# Tuning a nanobody against Staphylococcus aureus ComGD

The target is ComGD, a minor pilin of the competence type IV pilus: MSIFLLLTMTSKGLSNLRVIDDEANIISFITELNYIKSQAIANQGYINVRFYENSDTIKVIENNKIRFLKLKVGKIINVAKVDIIAFDKKGNINKFGSITIDNNNSIYRIIFHIEKGRIRYEKL

The starting binder is a 116-residue nanobody (VHH): QVQLQESGGGLVQAGGSLRLSCVASGRTVSFKRTVWFRQAPGKERKFVAAITGGKTEYAESVKGRFTISRDNAKNTVHLQMNSLKPEDTAVYYCHSAFEGSDGTYWGKGTQVTVSS

Predicted complex (target, then binder):
Amino acid sequence: MSIFLLLTMTSKGLSNLRVIDDEANIISFITELNYIKSQAIANQGYINVRFYENSDTIKVIENNKIRFLKLKVGKIINVAKVDIIAFDKKGNINKFGSITIDNNNSIYRIIFHIEKGRIRYEKL
Amino acid sequence: QVQLQESGGGLVQAGGSLRLSCVASGRTVSFKRTVWFRQAPGKERKFVAAITGGKTEYAESVKGRFTISRDNAKNTVHLQMNSLKPEDTAVYYCHSAFEGSDGTYWGKGTQVTVSS
Repeated sequence: MSIFLLLTMTSKGLSNLRVIDDEANIISFITELNYIKSQAIANQGYINVRFYENSDTIKVIENNKIRFLKLKVGKIINVAKVDIIAFDKKGNINKFGSITIDNNNSIYRIIFHIEKGRIRYEKL
Repeated sequence: QVQLQESGGGLVQAGGSLRLSCVASGRTVSFKRTVWFRQAPGKERKFVAAITGGKTEYAESVKGRFTISRDNAKNTVHLQMNSLKPEDTAVYYCHSAFEGSDGTYWGKGTQVTVSS
């Protein structure tokens, strides 16, 4: 039933689906960052996250282990003064600041707060 | 079909100004988001400035010197570049998405050369 309804959607309906996907990808990325915060708390240790301008790749450093996350869509276009953040064992982030993501259709700002490592976003 | 054309590049002395334009032609369209990138020889393409829904964003290296603006009546996005430095030397590209359109579009680029 839902597949049939999707196939009959208009061009405007398809554009609306693309908008929903854009925001869902941002929320998914924030969910990944919140998971890293939970890992820092659970493991009682710092986890560093490095952002790169003009890249879809994020580097995660925990102890001596390195892993990478990738944005599903788009690239980070501005890291301002937060090219690296650290989650501490209490879940705080070491700096306030933002990064900006361009997914080719829309631009989002991801905002990091120090207290409780709160992460928010806004669509520009 | 929409096409983007940059103009306004050239040679200028350090401290000077240039105004780049990115003009959309073809079908009648409204800009959704436009991003200026620049690419210096042998370097990766880098973000310069963006405009979307009347909000703007700037790379730290150009903040306070460059201003992005939109003229919807002329289907044009401008990049006003003041206090130019040799480090601003690059090919400048605009990249736009449009309301009600699926794709994105790149201009062919315009050379900016800032001499000391």

The site centers on the target's D102–I107 stretch and neighboring strand residues N78, T100 and R109, flanked by N54, I77, L124 and the helical R18. Numbering is sequential along each chain, with no antibody scheme applied. All structures and binding outcomes here are computed rather than measured. Each step is compared with the template, meaning the best design so far.

## Step 1: K32L

Predicted affinity for the K32L variant goes down sharply. The binder's K32, in CDR1, rests against target N105, and with leucine the complex has no reliable pose. Leucine cannot hydrogen-bond, which may make it a poor neighbor for an asparagine.

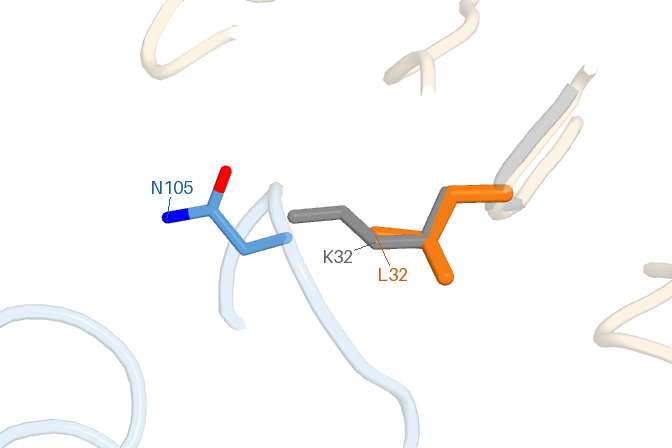
K32L by target N105, overlaid on the earlier pose, with the old side chain gray, the new one orange and target residues blue. Throughout, dashed lines are the polar contacts of just the one model drawn; the text goes by what most predictions agree on, which may be fewer bonds.

## Step 2: R33T/Y58L/D102S

This variant may well bind far less tightly than the template. Binder R33 forms a salt bridge with target D102, hydrogen-bonds to the N104 backbone and lies against N104, N105 and I107. The binder's own D102 pairs with target R18, while its Y58 backbone bonds to N78.

No dependable pose emerges. Removing the charged partners is a plausible cause, but no single substitution can be blamed.

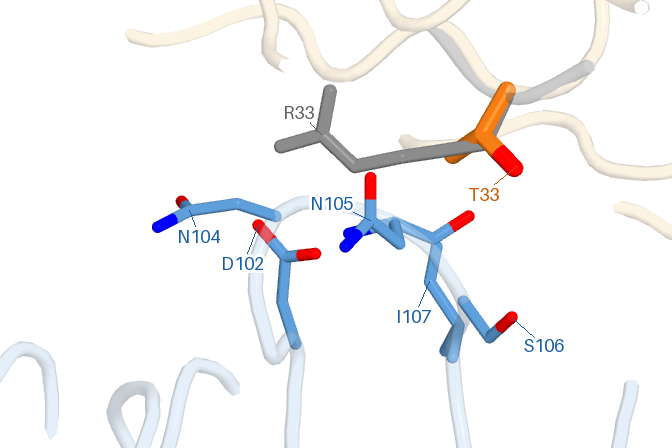
R33T overlaid on the earlier pose, near target D102, N104, N105 and I107.

## Step 3: E57N

As for E57N, the modelled binder ends up binding much worse. E57, in CDR2, pairs with target R109 and hydrogen-bonds to N78 and T100. Asparagine is polar but shorter and neutral, and the model cannot settle on a placement. The missing charge opposite R109 is a likely reason.

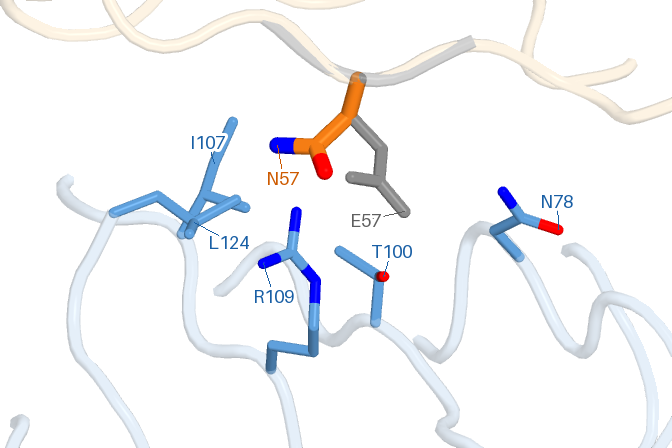
E57N overlaid on the earlier pose, near target N78, T100 and R109.

## Step 4: G54S/K55R/E57A

With G54S/K55R/E57A, the predicted association deteriorates badly. Binder position 54 makes no lasting contact either way. R55 keeps lysine's packing on target L124 and adds a salt bridge to E122 and a bond to the K123 backbone. A57, however, only grazes R109 and L124.

Elsewhere, binder F37 and T52 gain contacts while R33, F47 and H95 lose some. The substitutions are not separated, but the result fits a need for an acid at 57.

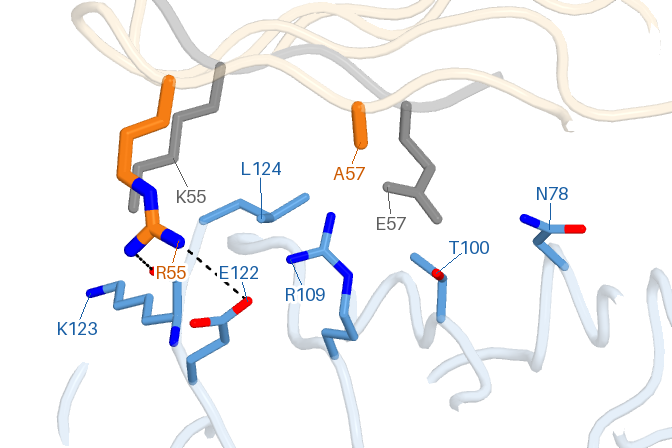
E57A and K55R with target N78, T100, R109, E122, K123 and L124.

## Step 5: T104P

Judged against the template, T104P confers improved predicted binding. The CDR3 threonine packs against target N104, whereas proline only brushes it, so contacts do not explain the gain. Proline may restrain the backbone in a useful shape. T104P is carried forward.

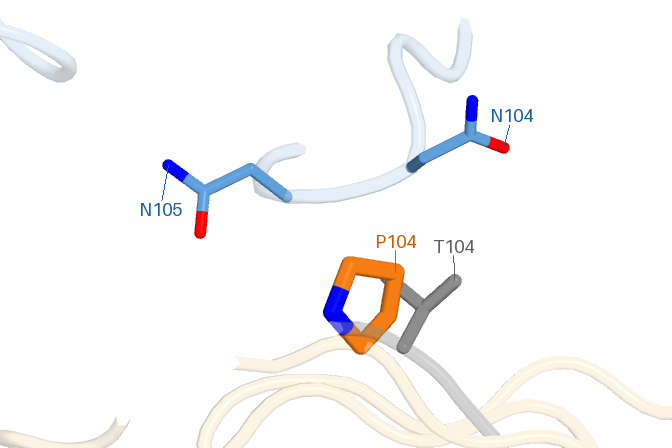
T104P beside target N104 and N105.

## Step 6: A50G/A97L/G100N

Here the computed affinity is greatly decreased relative to the template. The original residues sit at the fringe: binder A50 near target I107, A97 near N104 and N105, and G100 near S11. The variant has no convincing pose. Such light contacts explain little, though crowding or altered loop shape could contribute.

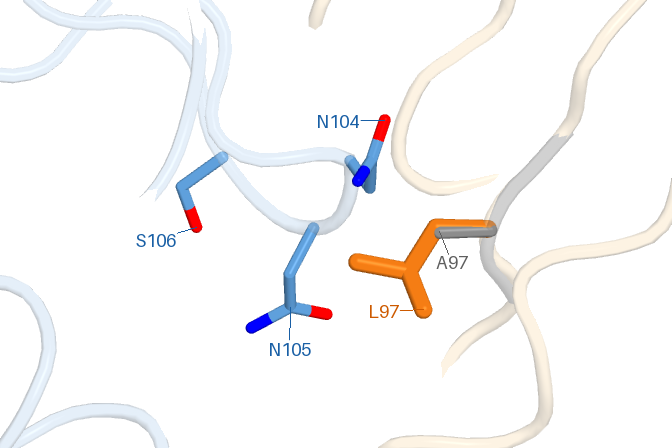
A97L overlaid on the earlier pose, near target N104, N105 and S106.

## Step 7: K32R

Predicted affinity for K32R stays about the same. In the current template, K32 both touches and hydrogen-bonds to target N105. Arginine bonds to N105, its backbone and S106, but also approaches the positively charged K123. Repulsion may offset the added bonds. The template keeps lysine.

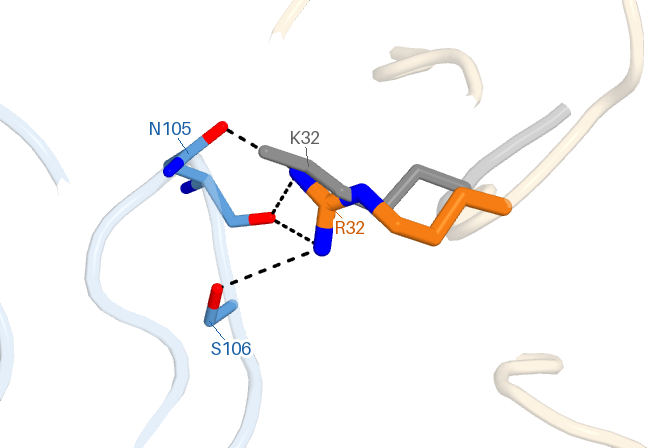
K32R with target N105 and S106.

## Step 8: S101K

Taken alone, S101K may well bind as tightly as the template. The CDR3 serine skims target S15 and R18, and lysine skims only S15. Little seems to be at stake at this edge, and serine stays.

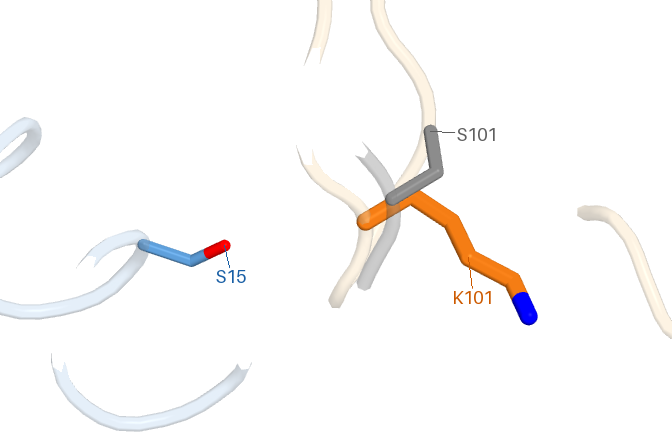
S101K near target S15.

## Step 9: E57Q

As for E57Q, the binder is predicted to bind far worse. In the template, E57 bonds to target N78, lies against T100 and L124, and pairs with R109. Glutamine has nearly the same shape without the charge, yet yields no trustworthy pose. This points more firmly to the negative charge as the feature that matters.

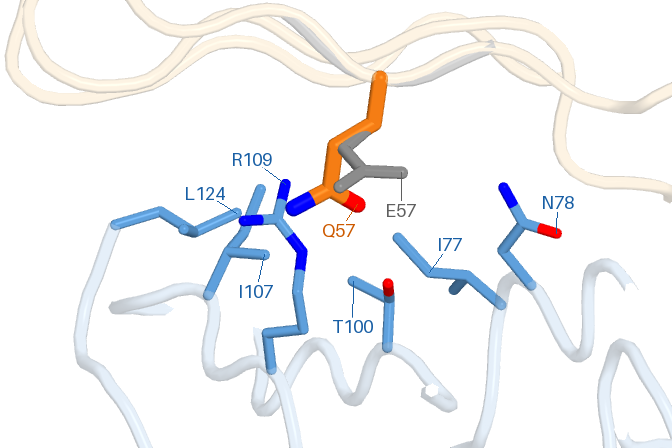
E57Q overlaid on the earlier pose, near target N78, T100, R109 and L124.

## Step 10: Y58L

With Y58L, the modelled association seems to hold. Binder position 58 bonds to target N78 through its backbone, which leucine does equally well. The template is unchanged. This also suggests that the loss in step 2 involves R33T, D102S or both.

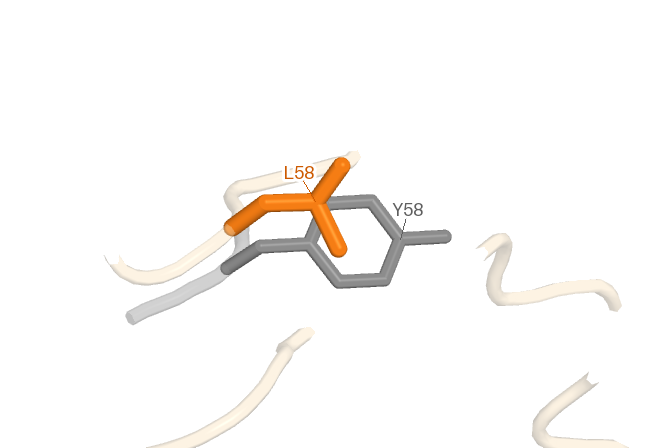
Y58L, with no target residue close enough to draw.

## Step 11: E57D/Y58T/A59R

Judged against the template, E57D/Y58T/A59R confers better computed binding. D57 retains the salt bridge to target R109 and hydrogen-bonds to both N78 and T100, though it no longer packs against L124. T58 gives up the backbone bond to N78. R59 forms a salt bridge with target E53, where alanine had no lasting contact.

Binder F47 also settles against N78, and the T56 backbone bonds to R109. The new charge pair is an attractive explanation, but it is not tested alone. All three substitutions enter the template.

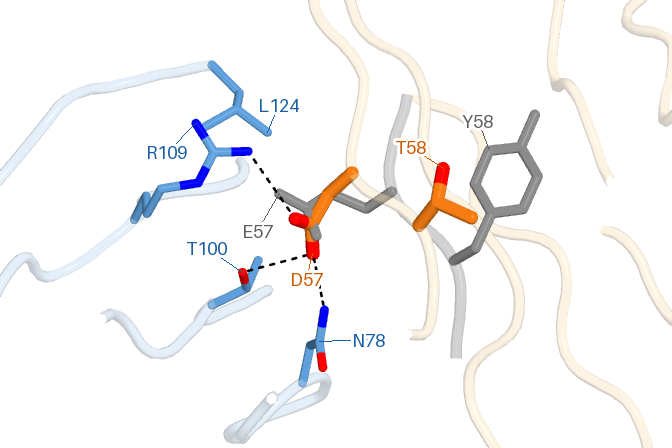
E57D and Y58T with target N78, T100, R109 and L124.

## Step 12: T58Y

For the T58Y reversion, expected affinity roughly matches the template. Tyrosine restores the backbone bond to target N78 without evident benefit, so T58 stays. The previous gain therefore probably comes from E57D, A59R or the pair.

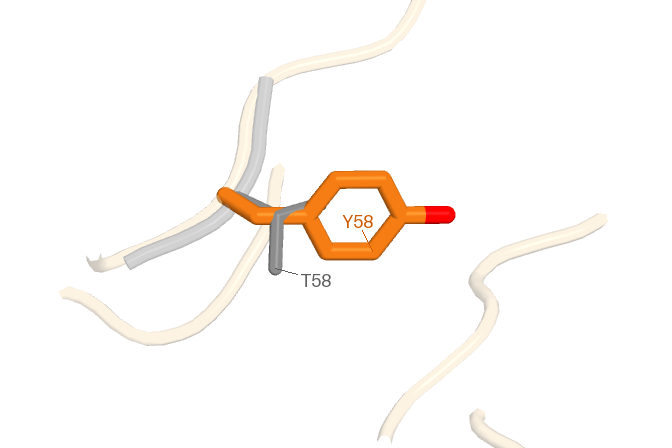
T58Y, with no target residue within drawing range.

## Step 13: V35M/T58Q/S101T

Predicted affinity for V35M/T58Q/S101T falls steeply. Binder V35 lightly touches target I77, D102 and I107, while methionine presses against D102 and I107. Q58 makes the backbone bond to N78, and T101 loses the hydrogen bond that S101 now makes to target S15.

Binder R33 also loses its packing against N105. Methionine may crowd the patch that R33 uses, although its effect is not isolated.

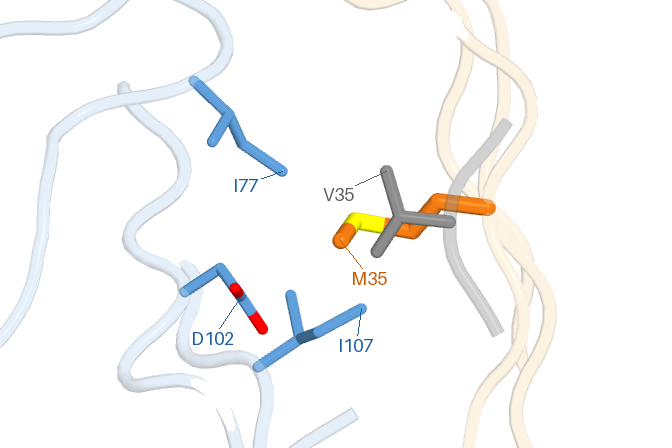
V35M with target I77, D102 and I107.

## Step 14: S101K

Tried on the updated template, S101K may well bind just as tightly. Lysine gives up serine's hydrogen bond to target S15 and makes no steady contact of its own. That bond appears dispensable, so its loss is unlikely to explain step 13 alone. The template retains serine.

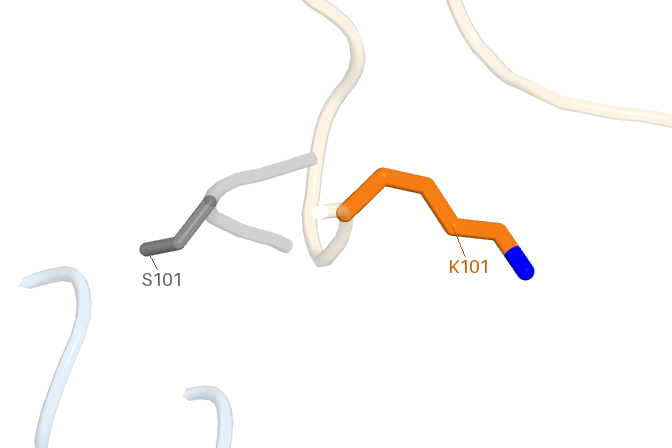
S101K, with the old binder overlaid on the new pose and no target residue near enough to draw.

## Step 15: T52A

As for T52A, the binder ends up binding better in the prediction. T52, in CDR2, packs against target I107 and L124 and bonds to the L124 backbone. Alanine keeps only the L124 packing.

Fewer contacts do not explain a gain, but a small nonpolar side chain may fit more comfortably beside these hydrophobic residues. T52A joins the template.

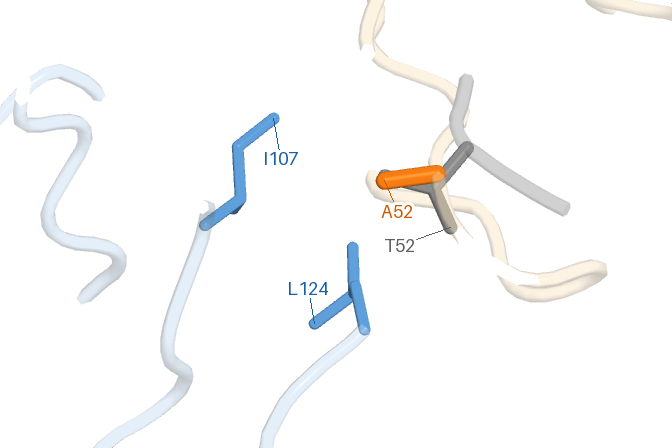
T52A beside target I107 and L124.

## Step 16: K32Y/G53D/R59H

With K32Y/G53D/R59H, the predicted association deteriorates. Y32 still rests on target N105, but hydrogen-bonds to S106 and K123 instead. Binder D53, like glycine, just brushes L124. H59 reduces the salt bridge with target E53 to a hydrogen bond.

Binder R33 trades its packing on N104 and N105 for a bond to the N104 backbone, and K55 loses the salt bridge it has in the template with E122. Weaker charge pairing could account for the decline, but no one substitution is singled out.

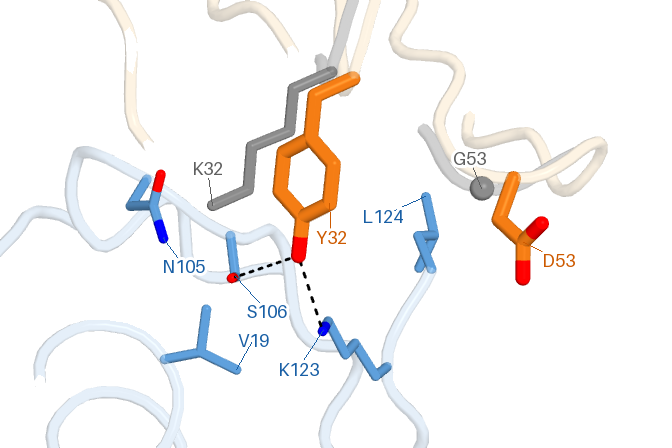
K32Y and G53D with target V19, N105, S106, K123 and L124.

## Step 17: H95T

Judged against the template, H95T confers no real change in predicted binding. The binder's histidine only grazes target N104. Threonine loses that contact, while binder F37 comes to rest on I77. Neither shift seems important, and H95 stays.

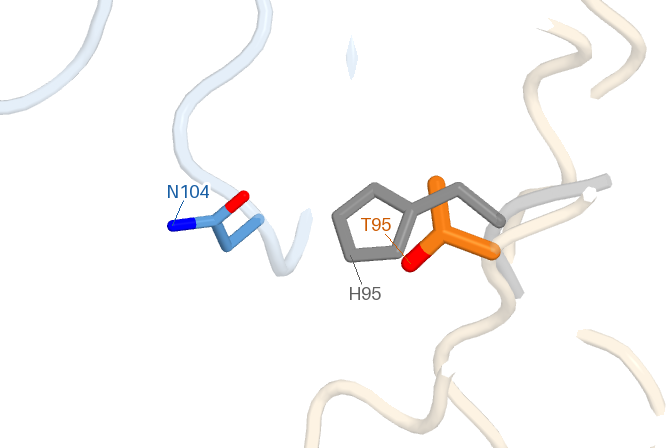
H95T near target N104.

## Step 18: K55R

With K55R on the binder, computed affinity is about level with the template. Both side chains pair with target E122, bond to the K123 backbone and lie against L124. Arginine adds packing on E122, but either long, positive residue appears to serve. Lysine is retained.

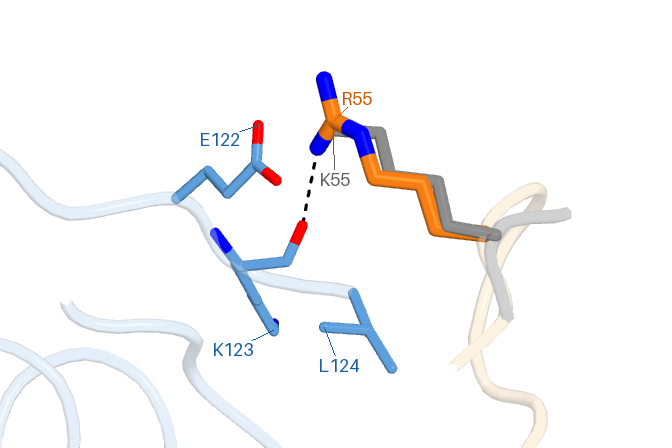
K55R with target E122, K123 and L124.

## The resulting design

The best design is the template from step 15: QVQLQESGGGLVQAGGSLRLSCVASGRTVSFKRTVWFRQAPGKERKFVAAIAGGKTDTRESVKGRFTISRDNAKNTVHLQMNSLKPEDTAVYYCHSAFEGSDGPYWGKGTQVTVSS

It carries T52A/E57D/Y58T/A59R/T104P, has a confidently modelled interface and is predicted to bind far better than the starting nanobody.

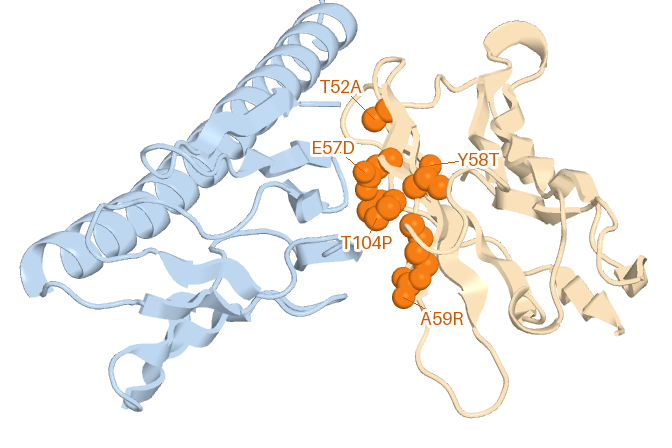
The final complex, with the target pale blue, the binder pale orange and side chains that differ from the start as orange spheres.

## What this target wants from a binder

The predictions most clearly favor an acid at binder position 57, facing target R109, N78 and T100. Aspartate and glutamate both serve, while neutral amides are best avoided. At 32 they favor lysine or arginine over leucine beside target N105.

The modelled interface also rests on positive side chains meeting target acids: R33 with D102, K55 or R55 with E122, and R59 with E53. The individual contributions of R33 and R59 remain untested. Framework F47 covers target I77 and N78.

Alanine is favored over threonine at binder position 52, and proline over threonine at 104. Positions 58, 95 and 101 tolerate the single substitutions tried. Extra bulk at 35 or 97 deserves caution, though that evidence comes only from combined changes. Overall, the predictions favor preserving the central charge pairs over simply adding contacts.